The target is an SCP2 domain-containing protein from Motiliproteus.

Target sequence: MSQIRALFENLESRFKPSASTDLTAVFQYQLKEGEHFHFDINNGQCTLGEGIHESPSVTMKMKFDTLKKLSNGELDGMKALMFGKLKVSGDMMLASRLPHLFPLKR

Starting nanobody, numbered sequentially along the chain: QVQLVESGGGLVQAGGSLRLSCAASGSIRGVFLMGWYRQAPGKQREVVATSIDSGITEYADSVKGRFTISRDNDKNTVDLQMNNLKPEDTADYYCRANIQDLSGRYDDYWGQGTQVTVSS

The predicted pose of the binder on its target:
Amino acid sequence: MSQIRALFENLESRFKPSASTDLTAVFQYQLKEGEHFHFDINNGQCTLGEGIHESPSVTMKMKFDTLKKLSNGELDGMKALMFGKLKVSGDMMLASRLPHLFPLKR
Amino acid sequence: QVQLVESGGGLVQAGGSLRLSCAASGSIRGVFLMGWYRQAPGKQREVVATSIDSGITEYADSVKGRFTISRDNDKNTVDLQMNNLKPEDTADYYCRANIQDLSGRYDDYWGQGTQVTVSS
């Protein structure tokens, strides 16, 4: 299991179903290292998939190091976007929901 | 269908000034972010200055007090006034914009870059 896949499995385990009521969306991650993953969220359920989805709702592009920092709270998403470490395409409002869908664990 | 057009680069002596300009045109519903980034030979691209539609700005520490970003949301333009230029400011400068198209979706666009060379 790659470090990248392990991080996405950890993120999947942090999914908060109550934050996804009435949400149907695909959150696509494309890493510069060439690995790609997506979360298919359907009304309280989250499924991790490998690869590029046929029809993602929003796509986030970044290096794996950036993803690690975002996932552990070391880097703010808006800062990452403004510094060019994160590129977002598609439904920007969905991207803003990611901290609520996958909250930091304590 | 969206284009970023940059201007204002060139050769300047240390201590001098340049003003870079970037205009976004095409099928635009809104512009969330506009900013300037630079890449010197052998280095990674780094932020210089950015502005989001709420007016929040960020500057790299190395340019604070010397560079000023200004944005015109009605014209979808972003300018970078660069004063007291140093040889270390030599780089390719790129305009970036995160733009909402007519369908309401956002995407990132980058300019072709403009070279700034600061001679000592």

All structures and binding effects described here are computed predictions, and none has been measured.

## Trial 1: T50I and R105K

The T50I/R105K variant's affinity probably sinks far below that of the parent sequence, the best design so far. In the parent, the binder's T50 in CDR2 rests against target M82, while R105 in CDR3 hydrogen-bonds to the backbone of target S57 and lies against G90. Isoleucine removes a hydroxyl, and lysine offers fewer hydrogen-bond donors than arginine. The variant cannot be placed reliably on the target, and either replacement could be responsible.

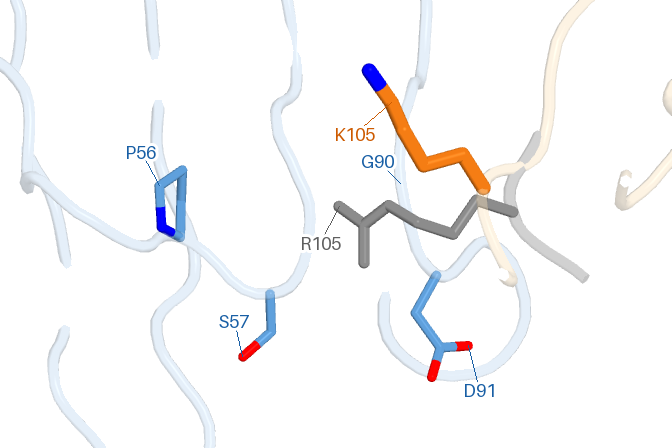
R105K near target P56, S57, G90 and D91, with the old side chain in gray, the new one in orange and target residues in blue. Only one of the repeated predictions is pictured each time, with dashes for its possible hydrogen bonds; the text counts only contacts that most of the models share.

## Trial 2: E58N

E58N is predicted to weaken affinity greatly. The binder's E58, in CDR2, forms a salt bridge with target K79 and packs against M82 and F83, all helical residues. Asparagine is neutral and shorter, so lost charge or lost reach could matter, but the modelled complex is too uncertain to show which.

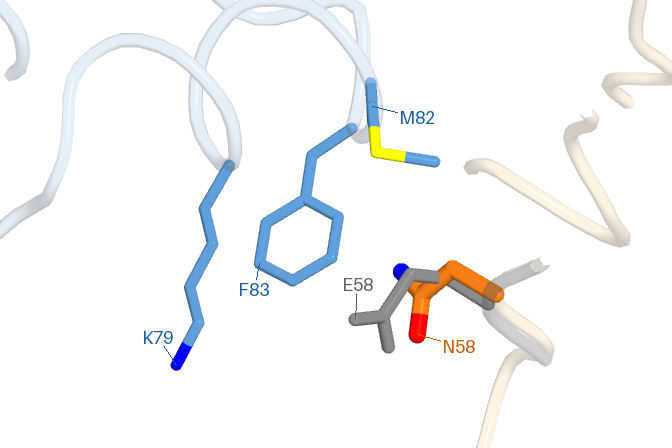
E58N beside target K79, M82 and F83.

## Trial 3: T50I and Y106K

With T50I and Y106K, predicted binding is far worse than for the parent sequence. The binder's Y106, in CDR3, makes a backbone-to-backbone hydrogen bond with target G90 and contacts M92. Lysine could keep that bond but lacks the ring, and T50I again alters the side chain facing target M82. No dependable binding arrangement emerges, and the two effects cannot be separated.

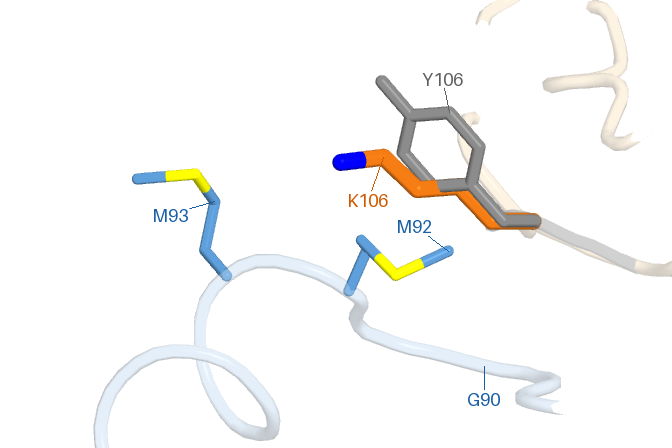
Y106K overlaid on the earlier design's pose, with target G90, M92 and M93.

## Trial 4: D107E

The D107E variant's affinity probably stays level with that of the parent sequence. The binder's D107, in CDR3, lies against S89 on a target strand. Glutamate keeps the negative charge but only grazes that serine, which suggests that a close fit here matters little. The parent is retained.

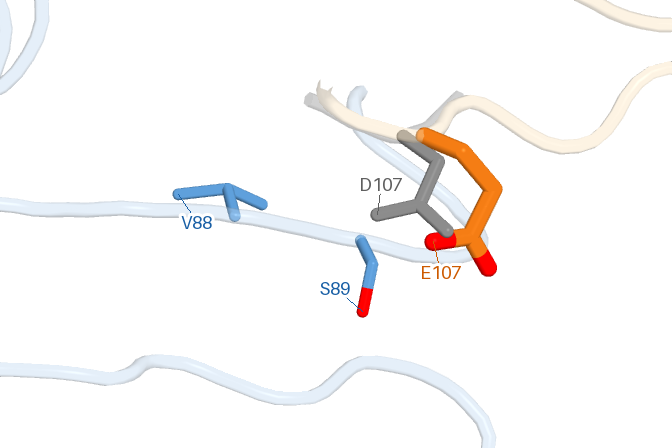
D107E next to target V88 and S89.

## Trial 5: I52L and D108S

Together, I52L and D108S are expected to weaken affinity sharply. The binder's I52 in CDR2 packs against target M82, and D108 in CDR3 against target K87. Leucine moves a branch point, while serine removes a negative charge near a lysine. Either could disturb the fit, but the variant's position on the target is unresolved.

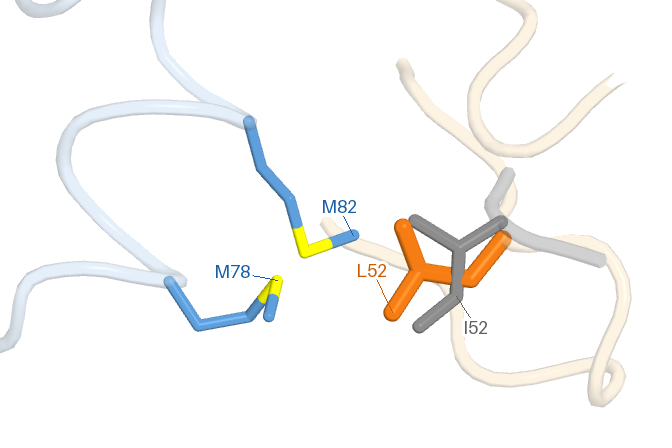
I52L near target M78 and M82.

## Trial 6: E58R

For E58R, the prediction is worse binding than the parent sequence. The binder's arginine still touches target M82, but the salt bridge to K79 and the contact with F83 are gone. Lost packing may contribute, as may a positive charge near the target's lysine.

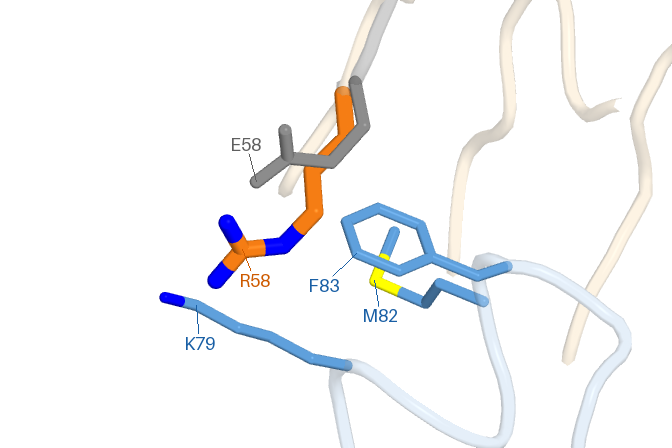
E58R with target K79, M82 and F83.

## Trial 7: F32W

The F32W variant's affinity probably falls below that of the parent sequence. The binder's F32, in CDR1, sits against the helical target residues M78 and L81. Tryptophan touches the same pair, so the contacts do not explain the decline, although the larger ring may fit less comfortably.

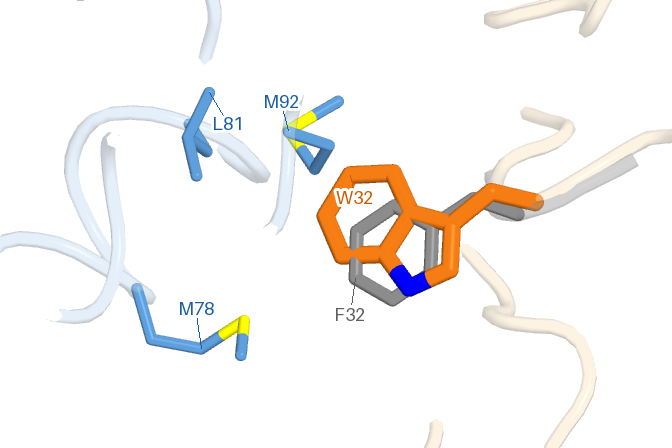
F32W alongside target M78, L81 and M92.

## Trial 8: F32D

F32D is predicted to cost a great deal of affinity, and no trustworthy complex is obtained. Aspartate gives up the binder's ring against target M78 and L81 and would put a charge on a nonpolar surface. Taken with F32W, this suggests that the site prefers a hydrophobic side chain about the size of phenylalanine.

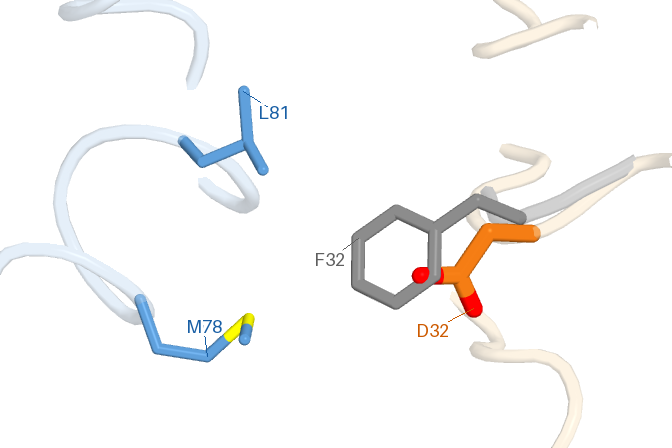
D32 from F32D, superimposed on the earlier design's pose beside target M78 and L81.

## Trial 9: D107S

Against the parent sequence, D107S comes out worse in predicted binding. The binder's serine makes only marginal contact with target S89, but so did the tolerated glutamate. The loss of negative charge may be what matters, though no contact identifies a partner for that charge.

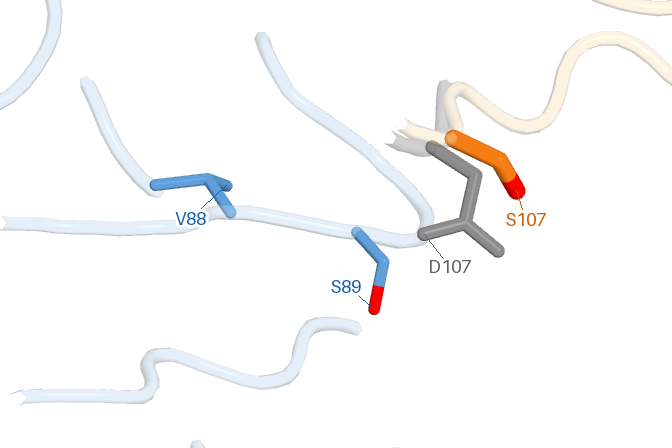
D107S near target V88 and S89.

## Trial 10: N98L

The N98L variant's affinity probably rises above that of the parent sequence. The binder's N98, in CDR3, hydrogen-bonds to the backbone of target V88. Leucine gives up that bond and packs against target L81 and M92 instead. Covering these nonpolar side chains appears to be worth more than a polar bond that water could also supply. N98L is carried forward into the new parent.

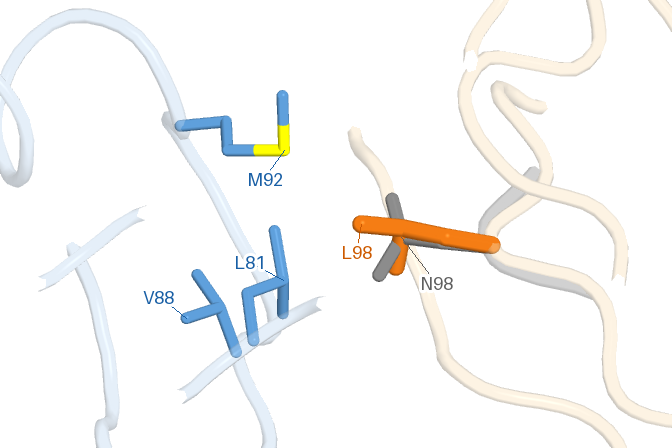
N98L among target L81, V88 and M92.

## Trial 11: L98G and D108Y

Combining L98G with D108Y is predicted to weaken affinity severely. Glycine removes the binder side chain that packs against target L81 and M92. Tyrosine adds bulk at binder position 108, where aspartate now only brushes target K87 and V88. Lost packing, a more flexible loop or crowding could each contribute, but the binding geometry is too uncertain to decide.

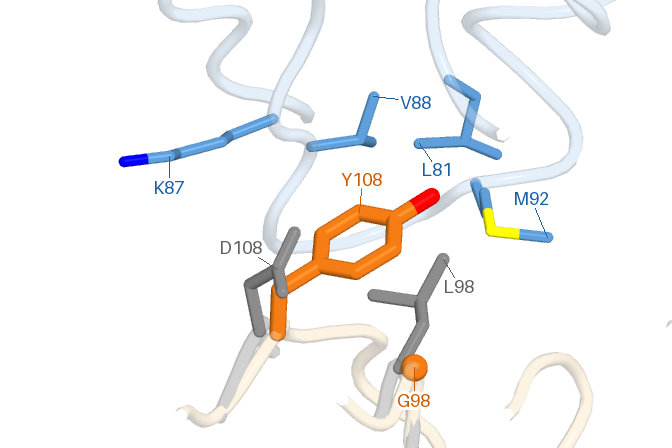
D108Y and L98G laid onto the earlier design's pose, with target L81, K87, V88 and M92.

## Trial 12: E58F

With E58F, computed binding is about equivalent to that of the parent sequence, which is kept. The binder's phenylalanine contacts target F83 but loses both M82 and the salt bridge to K79. That bridge therefore seems dispensable, perhaps because packing between the rings compensates. Reaching F83 is a feature that glutamate and phenylalanine share and arginine lacked.

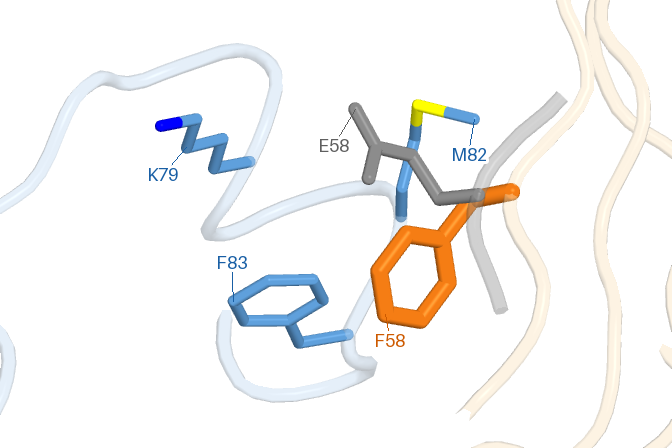
E58F facing target K79, M82 and F83.

## Trial 13: I56R and D107E

The I56R/D107E variant's affinity probably exceeds that of the parent sequence. At binder position 56, in CDR2, isoleucine scarcely reaches target M82, whereas arginine packs against it, plausibly through its long aliphatic stem. The binder's E107 skims target V88 and S89 just as D107 did, and E58 loses its salt bridge to target K79. D107E was neutral in an earlier background, but neither replacement is tested alone in this one. Both are carried forward.

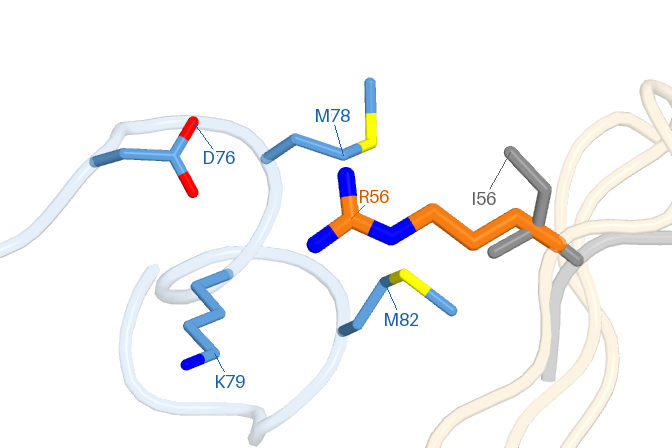
I56R near target D76, M78, K79 and M82.

## Trial 14: T50I and E107N

The pair T50I and E107N is expected to reduce affinity greatly. The binder's I50 still contacts target M82, and N107 stays at the fringe of V88 and S89. Elsewhere, binder L33 loses target L81, R56 loses M82 and E58 loses F83. The bulkier isoleucine may push the helix away. Every variant containing T50I fares badly, but each carries a second replacement, and this one also removes the charge at 107.

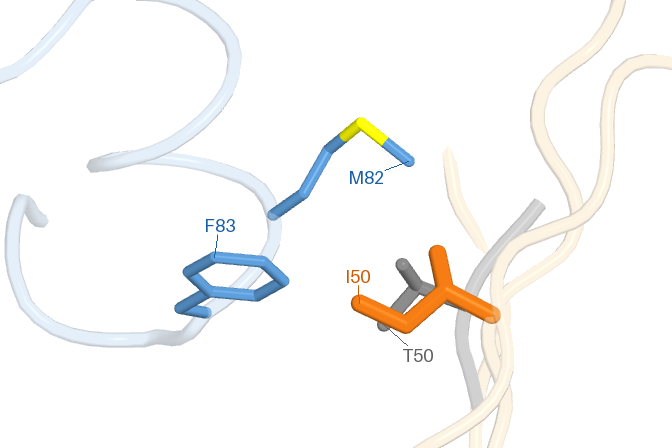
T50I beside target M82 and F83.

## Trial 15: E58D and L98Y

With E58D and L98Y, modelled binding is far worse than for the parent sequence. The binder's shorter D58 keeps target M82 but no longer reaches F83. Y98 retains target L81 and M92, and adds both packing against V88 and a hydrogen bond to its backbone. Meanwhile, binder L33 loses target L81, and I52 and R56 both lose M82. Local gains thus seem to be outweighed by a looser hold on the helix, which either replacement could cause.

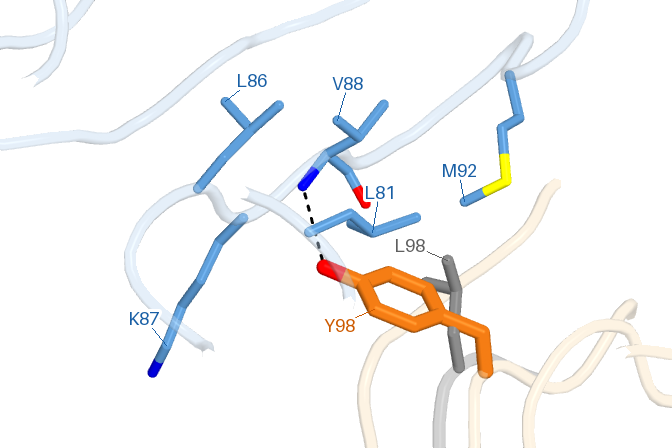
L98Y with target L81, L86, K87, V88 and M92.

## Trial 16: Y106E

The Y106E variant's affinity probably drops below that of the parent sequence. The binder's glutamate keeps the backbone bond to target G90 and the contact with M92, and adds a hydrogen bond to the M92 backbone. Binder R105 and E107 also gain hydrogen bonds, to the target's S57 backbone and to S89 respectively. However, the new carboxylate lies close to target D91. Repulsion between these like charges, perhaps together with the loss of the ring, appears to outweigh the extra bonds.

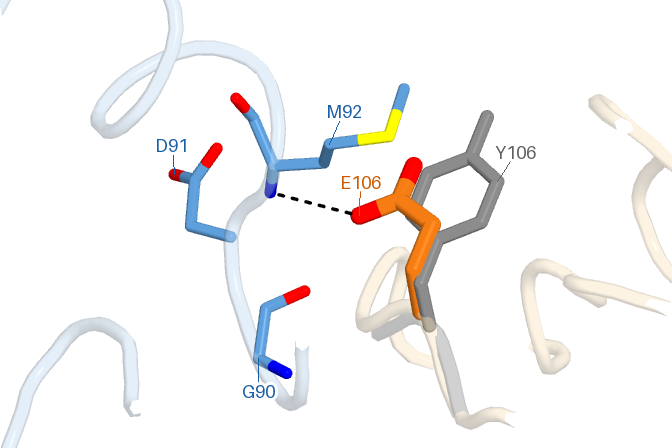
Y106E next to target G90, D91 and M92.

## Trial 17: R96Q

R96Q is predicted to improve affinity. The binder's R96, in CDR3, hydrogen-bonds to the backbone of target L81 and L86, while glutamine makes only glancing contact with K87. In the binder framework, Y37 trades its bond to the target's M82 backbone for one to K87, and W110 stops packing against K87. These contacts do not readily explain a gain. Possibly it helps to avoid burying a positive charge near the target's lysine. R96Q joins the parent sequence.

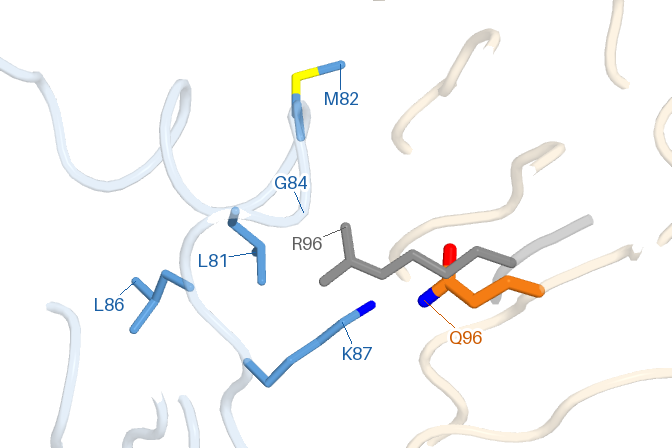
R96Q near target L81, M82, G84, L86 and K87.

## Trial 18: R56I

For R56I, predicted binding is about the same as for the parent sequence. The binder's restored isoleucine packs against target M82 as arginine does, and E58 again contacts target K79 and forms the salt bridge. Arginine thus seems unnecessary in this background, which cautions against crediting it alone for the gain in trial 13. The parent keeps R56.

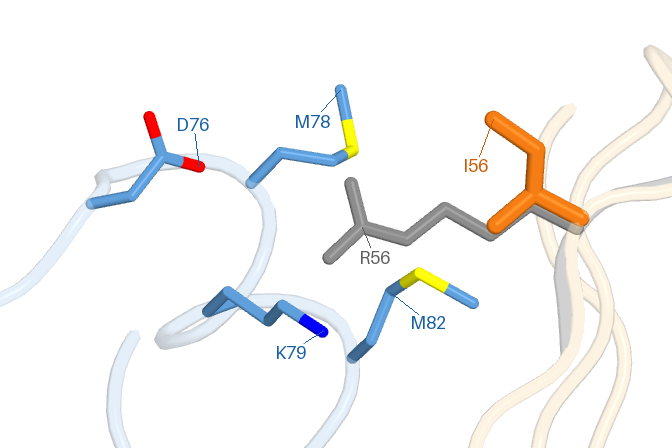
R56I with target D76, M78, K79 and M82.

## The resulting design

The best design overall carries I56R, R96Q, N98L and D107E. It is predicted to bind far better than the starting nanobody, and its interface is modelled with confidence.

Final sequence: QVQLVESGGGLVQAGGSLRLSCAASGSIRGVFLMGWYRQAPGKQREVVATSIDSGRTEYADSVKGRFTISRDNDKNTVDLQMNNLKPEDTADYYCQALIQDLSGRYEDYWGQGTQVTVSS

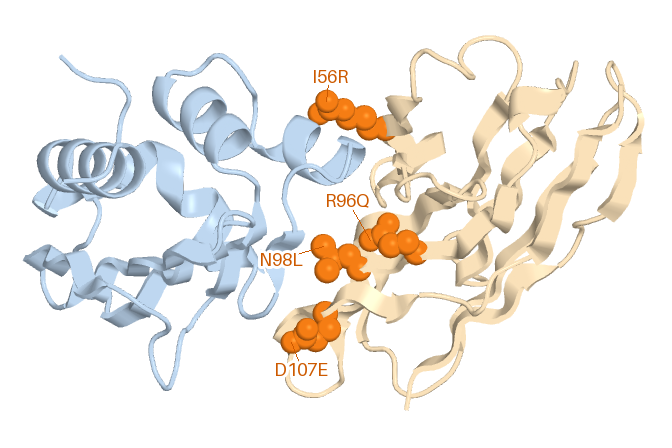
The final complex, with the target in pale blue, the binder in pale orange and side chains that differ from the start as orange spheres.

## What this target wants from a binder

The predictions favor close, mostly nonpolar coverage of the target's helical residues M78, L81, M82, F83 and M92. On the binder, phenylalanine suits position 32, against target M78, L81 and M92, and leucine suits position 98, against L81 and M92. Binder L33, T50, I52 and R56 surround target M82, with T50 also bonding to its backbone and isoleucine serving equally at 56. Binder V47 and E58 cover target F83. Position 58 appears to need a side chain that reaches this ring, either glutamate or phenylalanine, more than it needs a salt bridge.

Polar anchors complete the modelled interface: binder Y37 to target K87, R105 to the S57 backbone, and Y106 to the G90 backbone. The predictions also favor glutamine over arginine at binder position 96, and an acidic residue over serine at 107.

They disfavor tryptophan or aspartate at binder position 32, asparagine or arginine at 58, and glutamate at 106, beside target D91. Replacements at 50, 52, 105 and 108 merit caution, although they were tried only in pairs. Extra hydrogen bonds are not expected to help when they come with like-charge repulsion or poorer packing against the target helix.